# Fitting a minibinder to a bacterial CARD domain-containing protein

The surface covered by this 81-residue minibinder is largely helical and rich in lysines, with a few nonpolar and acidic side chains among them. It belongs to a bacterial CARD domain-containing protein, of which the sequence here may be a single domain.

Target: MEQREIELIEQLVGQDSEINALWNQHNEFKKLIDKMEAKSYLSDTETQEVKELKKKKLAGKTKLQALLDKHK

Starting binder: SILYERLVNIGFSAALRRRRAGDISPKISDSDLYDIALKAARDFLKEYKGSAEVLLSSPEGRKKVENELYNILVDYITRND

Here is the predicted structure of the unmutated complex.
């Protein structure tokens, strides 16, 4: 996410519940992905979990960016 | 190779469907998605230890290949997030 997008999101989270929910989900997925990818070893199951998290994060980011475009 | 080209088309078609569905930004061009699909097919062949042709001979195997190519494509799209 670019800094200008982050700044706009932070202005809007208090007034748009959908933006707030998607931003919270984005940060939660980012934390989980970063934690798992910092491990020296991932099981096959953990590897699949990371792949699913990345797909969810991408879809959520896409929806969030579309909502931001309405405020630009 | 014919197999490589087939995998590229599977991944690219999956990416186009996902963009149409709103899962990928419409600002990512066809050309950029195609370039990523080339990389995904290359990485799939490097890592896959079985016969991809055997997988592609059944609907279940085709779906597995498509999903894995999309997983790799998503990894390329999300690396800097």
């Amino acid at each position: 996410m670019e800094q200008r997008e982050i700044e706009l999101i932070e202005q809007l989270v208090g007034q748009d519940s959908e933006i707030n929910a998607l931003w919270n989900q984005h940060n939660e997925f980012k934390k989980l992905i970063d934690k798992m990818e910092a491990k020296s070893y991932l099981s096959d199951t953990e590897t699949q979990e990371v792949k699913e998290l990345k797909k969810k994060k991408l879809a959520g980011k896409t929806k969030l960016q579309a909502l931001l475009d309405k405020h630009k | 190779s014919i197999l490589y080209e087939r995998l590229v088309n599977i991944g690219f078609s999956a990416a186009l469907r996902r963009r149409r569905a709103g899962d990928i930004s419409p600002k990512i061009s066809d050309s950029d998605l195609y370039d990523i699909a080339l990389k995904a097919a290359r990485d799939f062949l490097k890592e896959y230890k079985g016969s991809a042709e055997v997988l592609l001979s059944s609907p279940e195997g085709r779906k597995k290949v498509e999903n894995e190519l999309y997983n790799i494509l998503v990894d390329y799209i999300t690396r800097n997030d």

At the start, the binder's third helix lay along target K51, K54, K55 and L58. A binder loop spanning positions 23 to 27 reached target A59, T62 and D69, while the binder's last residue, D81, met target K57 and K61.

All structures and binding changes were computed, not measured in the lab. Each round made substitutions in the best design so far, called the incumbent, and compared the variant with it.

## Round 1

The first variant changed I to Y at position 24, S to V at 25, N to R at 67 and D to P at 81. Its predicted binding was judged far worse than the incumbent's.

Binder D81 had formed a salt bridge with target K61, which a proline side chain cannot do. Binder N67 had hydrogen-bonded to target K55, which might repel arginine. The variant had no reliable pose, however, so neither these substitutions nor those in the loop could be singled out.

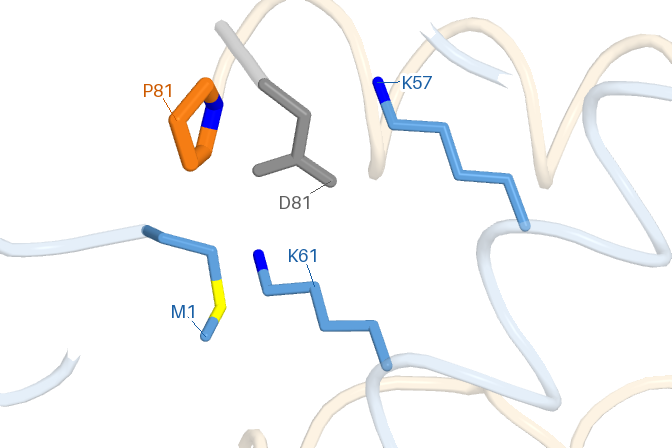
D to P at position 81, overlaid on the earlier pose, with the old side chain gray, the new one orange and target M1, K57 and K61 blue. Each close-up shows one of several predicted models, with close polar atoms joined by dashes; the text counts only contacts that most of the models share.

## Round 2

Introducing E to T at position 68 and V to L at 74 sharply decreased predicted affinity.

In the binder's third helix, E68 had paired with target K51, and V74 had nestled against target K54, K55 and L58. Lost charge or crowding by the larger leucine could explain the drop, but the variant could not be placed with confidence.

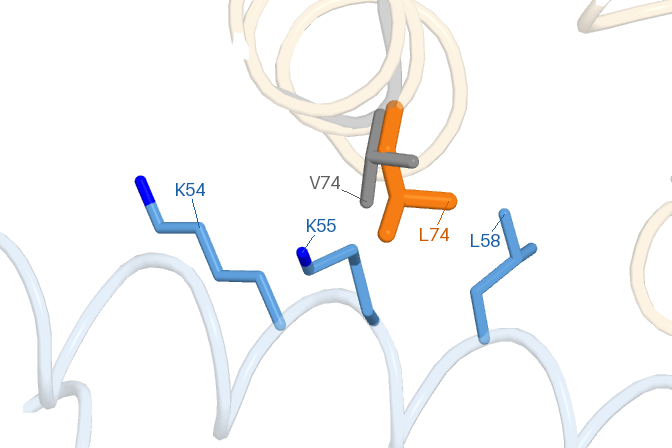
V to L at position 74, overlaid on the earlier pose beside target K54, K55 and L58.

## Round 3

The variant with D to E at position 81 was predicted to be about as effective a binder as the incumbent, and was not adopted.

The longer acid kept the salt bridge to target K61 and added one to K57, while binder S25 lost its backbone hydrogen bond to target T62. Gain and loss may have offset each other.

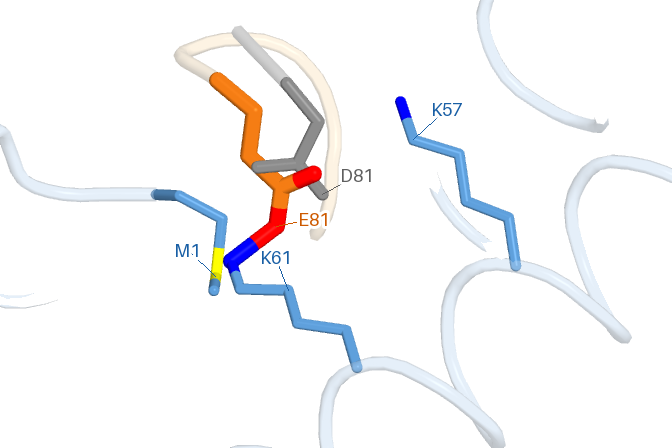
D to E at position 81, with target M1, K57 and K61.

## Round 4

With D to S at position 23, I to T at 24, E to Y at 68 and N to E at 71, the modelled complex seemed much more loosely bound.

Binder E71 formed salt bridges with target K51 and K55 but sat near the negative target E52. Binder Y68 only grazed target K51, and binder S23 lost its hold on target A59 and T62. Binder N67 and Y70 also let go of target K55. Together, these costs plausibly outweighed the new charge pairs.

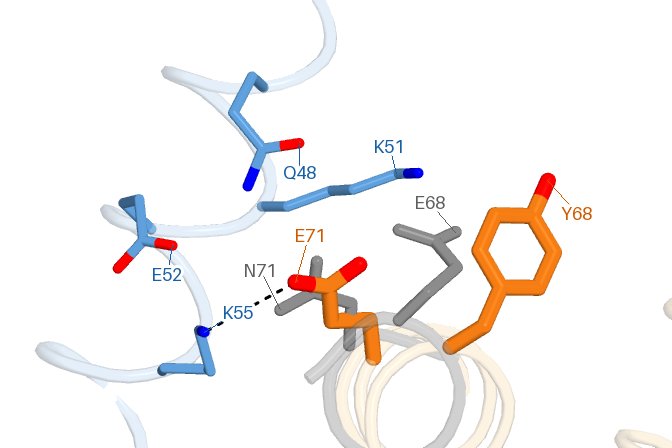
N to E at position 71 and E to Y at 68, with target Q48, K51, E52 and K55.

## Round 5

A variant with N to S at position 71 was compared with the incumbent. Its predicted binding was judged equivalent, so the incumbent stayed.

Like asparagine, serine rested against target K51 and hydrogen-bonded to K55, suggesting that a smaller polar group sufficed. Binder N67 lost its hydrogen bond to target K55 at no evident cost.

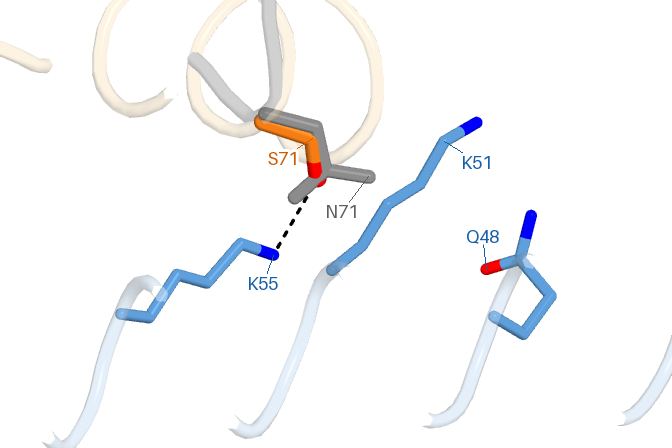
N to S at position 71, with target Q48, K51 and K55.

## Round 6

Introducing I to V at position 24 and E to Q at 68 decreased computed affinity.

Valine brushed target L58 and T62 much as isoleucine had. Glutamine, similar in shape to glutamate but neutral, replaced the salt bridge to target K51 with a hydrogen bond. The missing charge is a plausible cause, though neither substitution was tested alone.

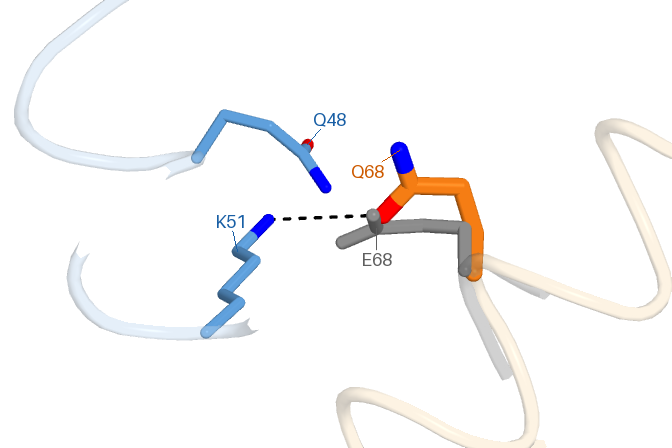
E to Q at position 68, with target Q48 and K51.

## Round 7

The variant with I to S at position 24 was predicted to be a weaker binder.

Serine actually settled against target L58, which isoleucine had only grazed. Yet neighbouring binder D23 lost its contacts with target A59 and T62, and binder N67 its bond to target K55. Isoleucine may therefore have helped shape the loop despite making little contact itself.

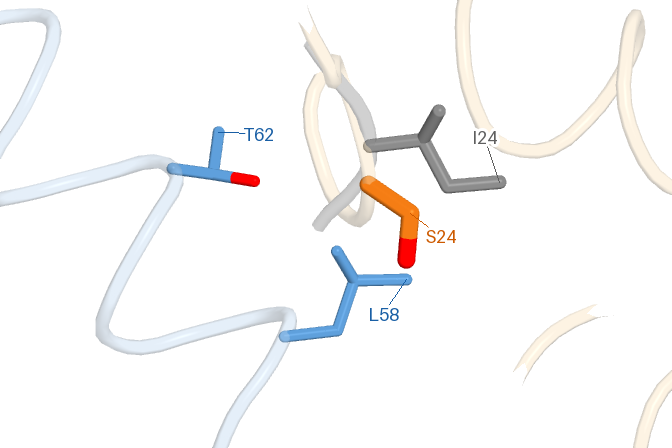
I to S at position 24, with target L58 and T62.

## Round 8

With S to N at position 25 and D to N at 81, the modelled complex seemed more loosely bound.

Binder N25 kept the backbone hydrogen bond to target T62 and added a hydrogen bond to target Q65. Binder N81 bonded to the backbone of target M1 but gave up target K57 and K61. Losing the terminal salt bridge may have cost more than the neutral bonds returned.

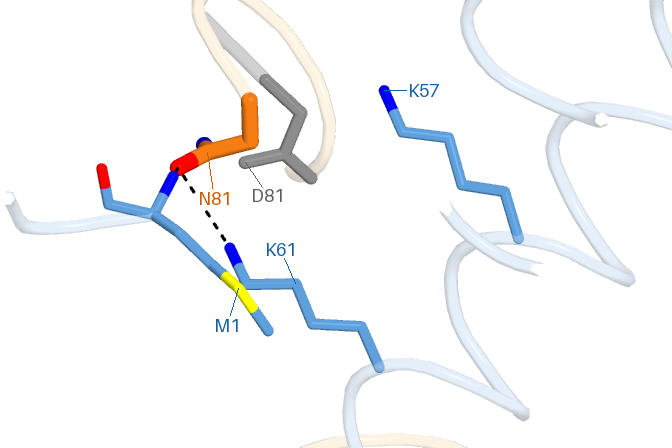
D to N at position 81, with target M1, K57 and K61.

## Round 9

This variant changed I to P at position 24, E to D at 68, D to E at 75 and D to P at 81. Its predicted binding was judged far worse.

No dependable pose emerged. Binder E68 and D75 had paired with target K51 and K54, respectively, and their replacements kept the charge but altered its reach. The prolines could also have distorted the loops, so the cause remained open.

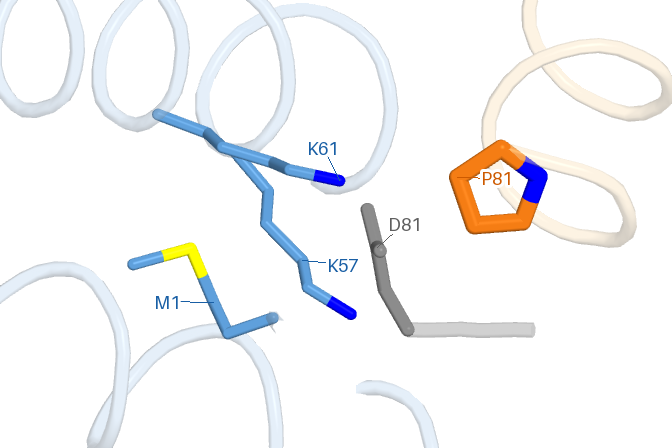
D to P at position 81, overlaid on the earlier pose beside target M1, K57 and K61.

## Round 10

Introducing D to H at position 23 and K to Y at 27 decreased predicted affinity.

Histidine preserved the contacts with target A59 and T62. Tyrosine offered target D69 a hydrogen bond where lysine had made a salt bridge, and binder N67 lost its bond to target K55. Giving up a charge pair may again have mattered, although histidine could also have contributed.

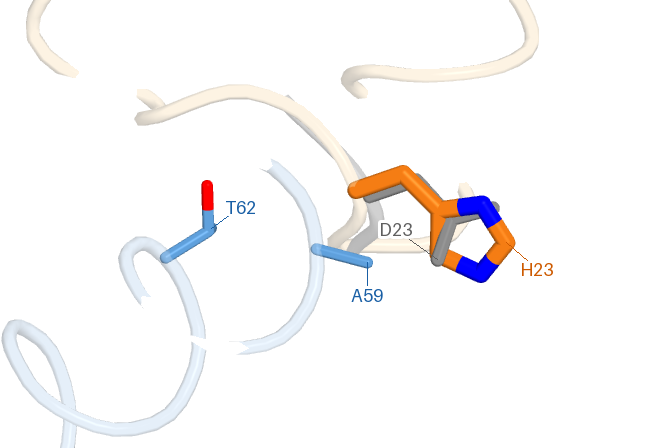
D to H at position 23, with target A59 and T62.

## Round 11

The variant with D to V at position 23 was predicted to be a stronger binder, and became the incumbent.

Valine kept the packing against target A59 and the backbone hydrogen bond to target T62, while binder N67 and I77 eased away from target K55 and L58. These contacts alone do not explain the gain. A compact nonpolar side chain may simply suit alanine's methyl group better than a charged one.

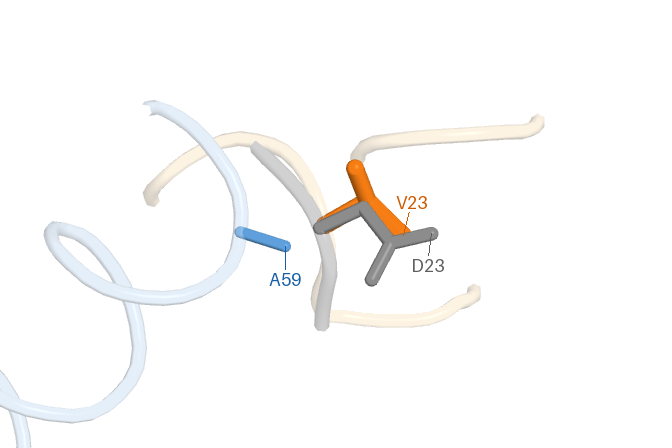
D to V at position 23, with target A59.

## Round 12

With N to E at position 71, V to Y at 74, N to I at 80 and D to A at 81, the modelled complex seemed far more loosely bound than the new incumbent.

Its pose was uncertain. Tyrosine may have been too bulky for valine's place against target K54, K55 and L58, and alanine's side chain could not pair with target K61. Binder N80 had only skimmed target M1.

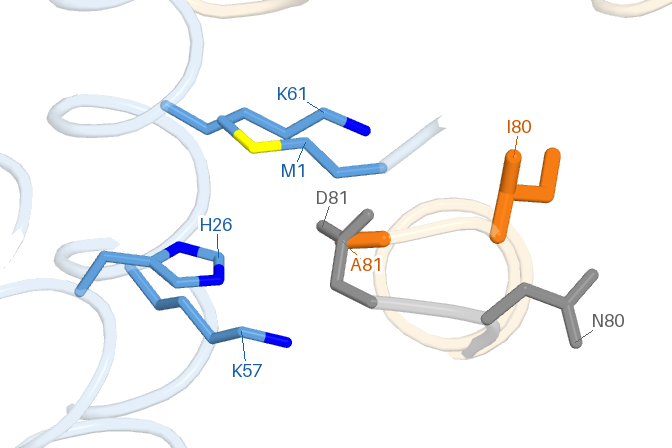
D to A at position 81 and N to I at 80, with target M1, H26, K57 and K61.

## Round 13

This variant changed V to L at position 23, V to T at 74, D to S at 75 and D to Y at 81. Its predicted binding was judged far worse.

The substitutions removed the acids facing target K54 and K61 and put a hydroxyl where valine had met target L58. Any of these could have hurt, but there was no trustworthy pose to examine.

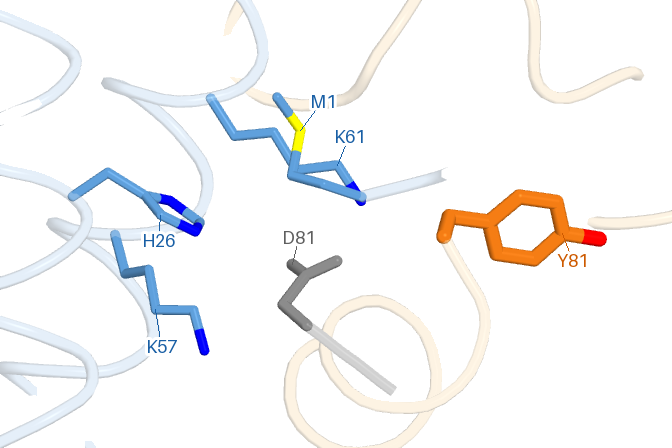
D to Y at position 81, overlaid on the earlier pose beside target M1, H26, K57 and K61.

## Round 14

Introducing S to A at position 25, E to Q at 68, N to A at 71 and I to F at 77 greatly decreased computed affinity.

Binder Q68 lacked the charge that had paired with target K51, and binder A71 the polar group that had bonded to target K55. Phenylalanine might also have crowded target L58. With the pose unresolved, these remained conjectures.

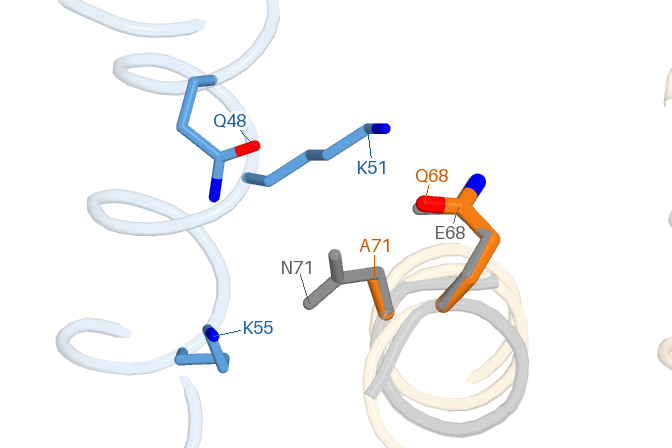
N to A at position 71 and E to Q at 68, overlaid on the earlier pose beside target Q48, K51 and K55.

## Round 15

The variant with G to D at position 50, Y to F at 70, N to S at 71 and T to E at 78 was predicted to be a stronger binder. All four substitutions were carried forward.

Binder E78 kept threonine's contact with target L58 and added salt bridges to target K57 and K61. Binder F70 and S71 preserved their predecessors' contacts, and D50, in the binder's second helix, made no lasting contact. Binder I77 regained target L58, while binder V74 and D81 lost some packing. E78 is the likeliest contributor, since S71 alone had been neutral, but it was never isolated.

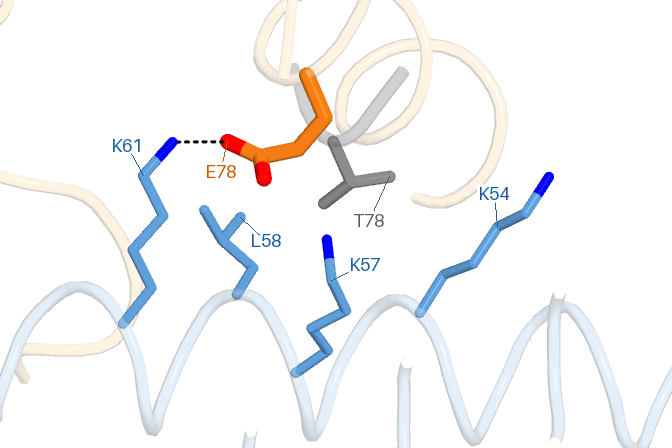
T to E at position 78, with target K54, K57, L58 and K61.

## Round 16

With K to A at position 63 and N to D at 67, the modelled complex seemed more tightly bound, and both substitutions were kept.

Binder N67 had by then only brushed target K55. Aspartate formed a salt bridge with it and a hydrogen bond with target Q48, despite lying near the acidic target E52. Binder position 63 had no steady contact before or after, but removing its positive charge may also have helped against this lysine-rich surface.

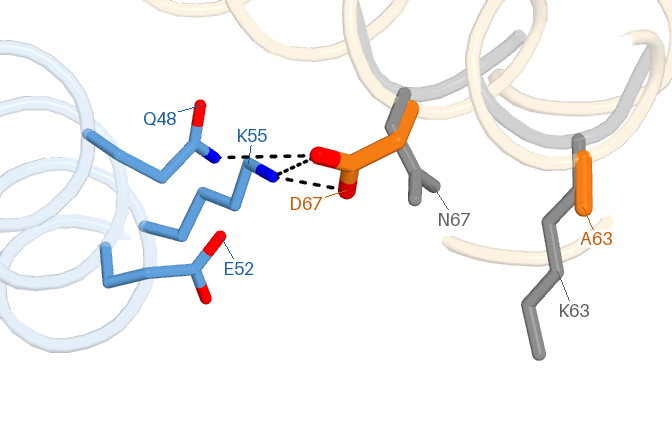
N to D at position 67 and K to A at 63, with target Q48, E52 and K55.

## The resulting design

The round 16 variant was the best overall, carrying V23, D50, A63, D67, F70, S71 and E78. Its interface was modelled with confidence, and it was predicted to bind far better than the starting design.

Final binder: SILYERLVNIGFSAALRRRRAGVISPKISDSDLYDIALKAARDFLKEYKDSAEVLLSSPEGRAKVEDELFSILVDYIERND

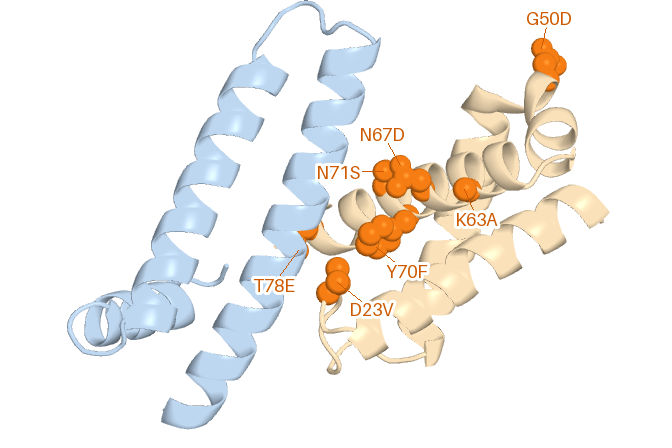
The whole final complex, with the target pale blue, the binder pale orange and side chains that differ from the start as orange spheres.

## What this target wants

The predictions favored a line of binder acids facing the target's lysines: D67 to K55, E68 to K51, D75 to K54, E78 to K57 and K61, and D81 to K61. Binder K27 supplied the reverse pairing with target D69.

Among these charges, they favored nonpolar packing, with binder V23 against target A59, binder F70 along target K55, and binder V74 and I77 against target L58. Binder position 71 accepted asparagine or serine, position 81 accepted either acid, and position 24 fared best as isoleucine.

The predictions argued against serine at binder position 24 and, more tentatively, against removing the charges at 27, 68 or 81, replacing V74, placing glutamate at 71 or adding loop prolines. Those latter changes always accompanied weaker predicted binding, but were only ever tried alongside other substitutions.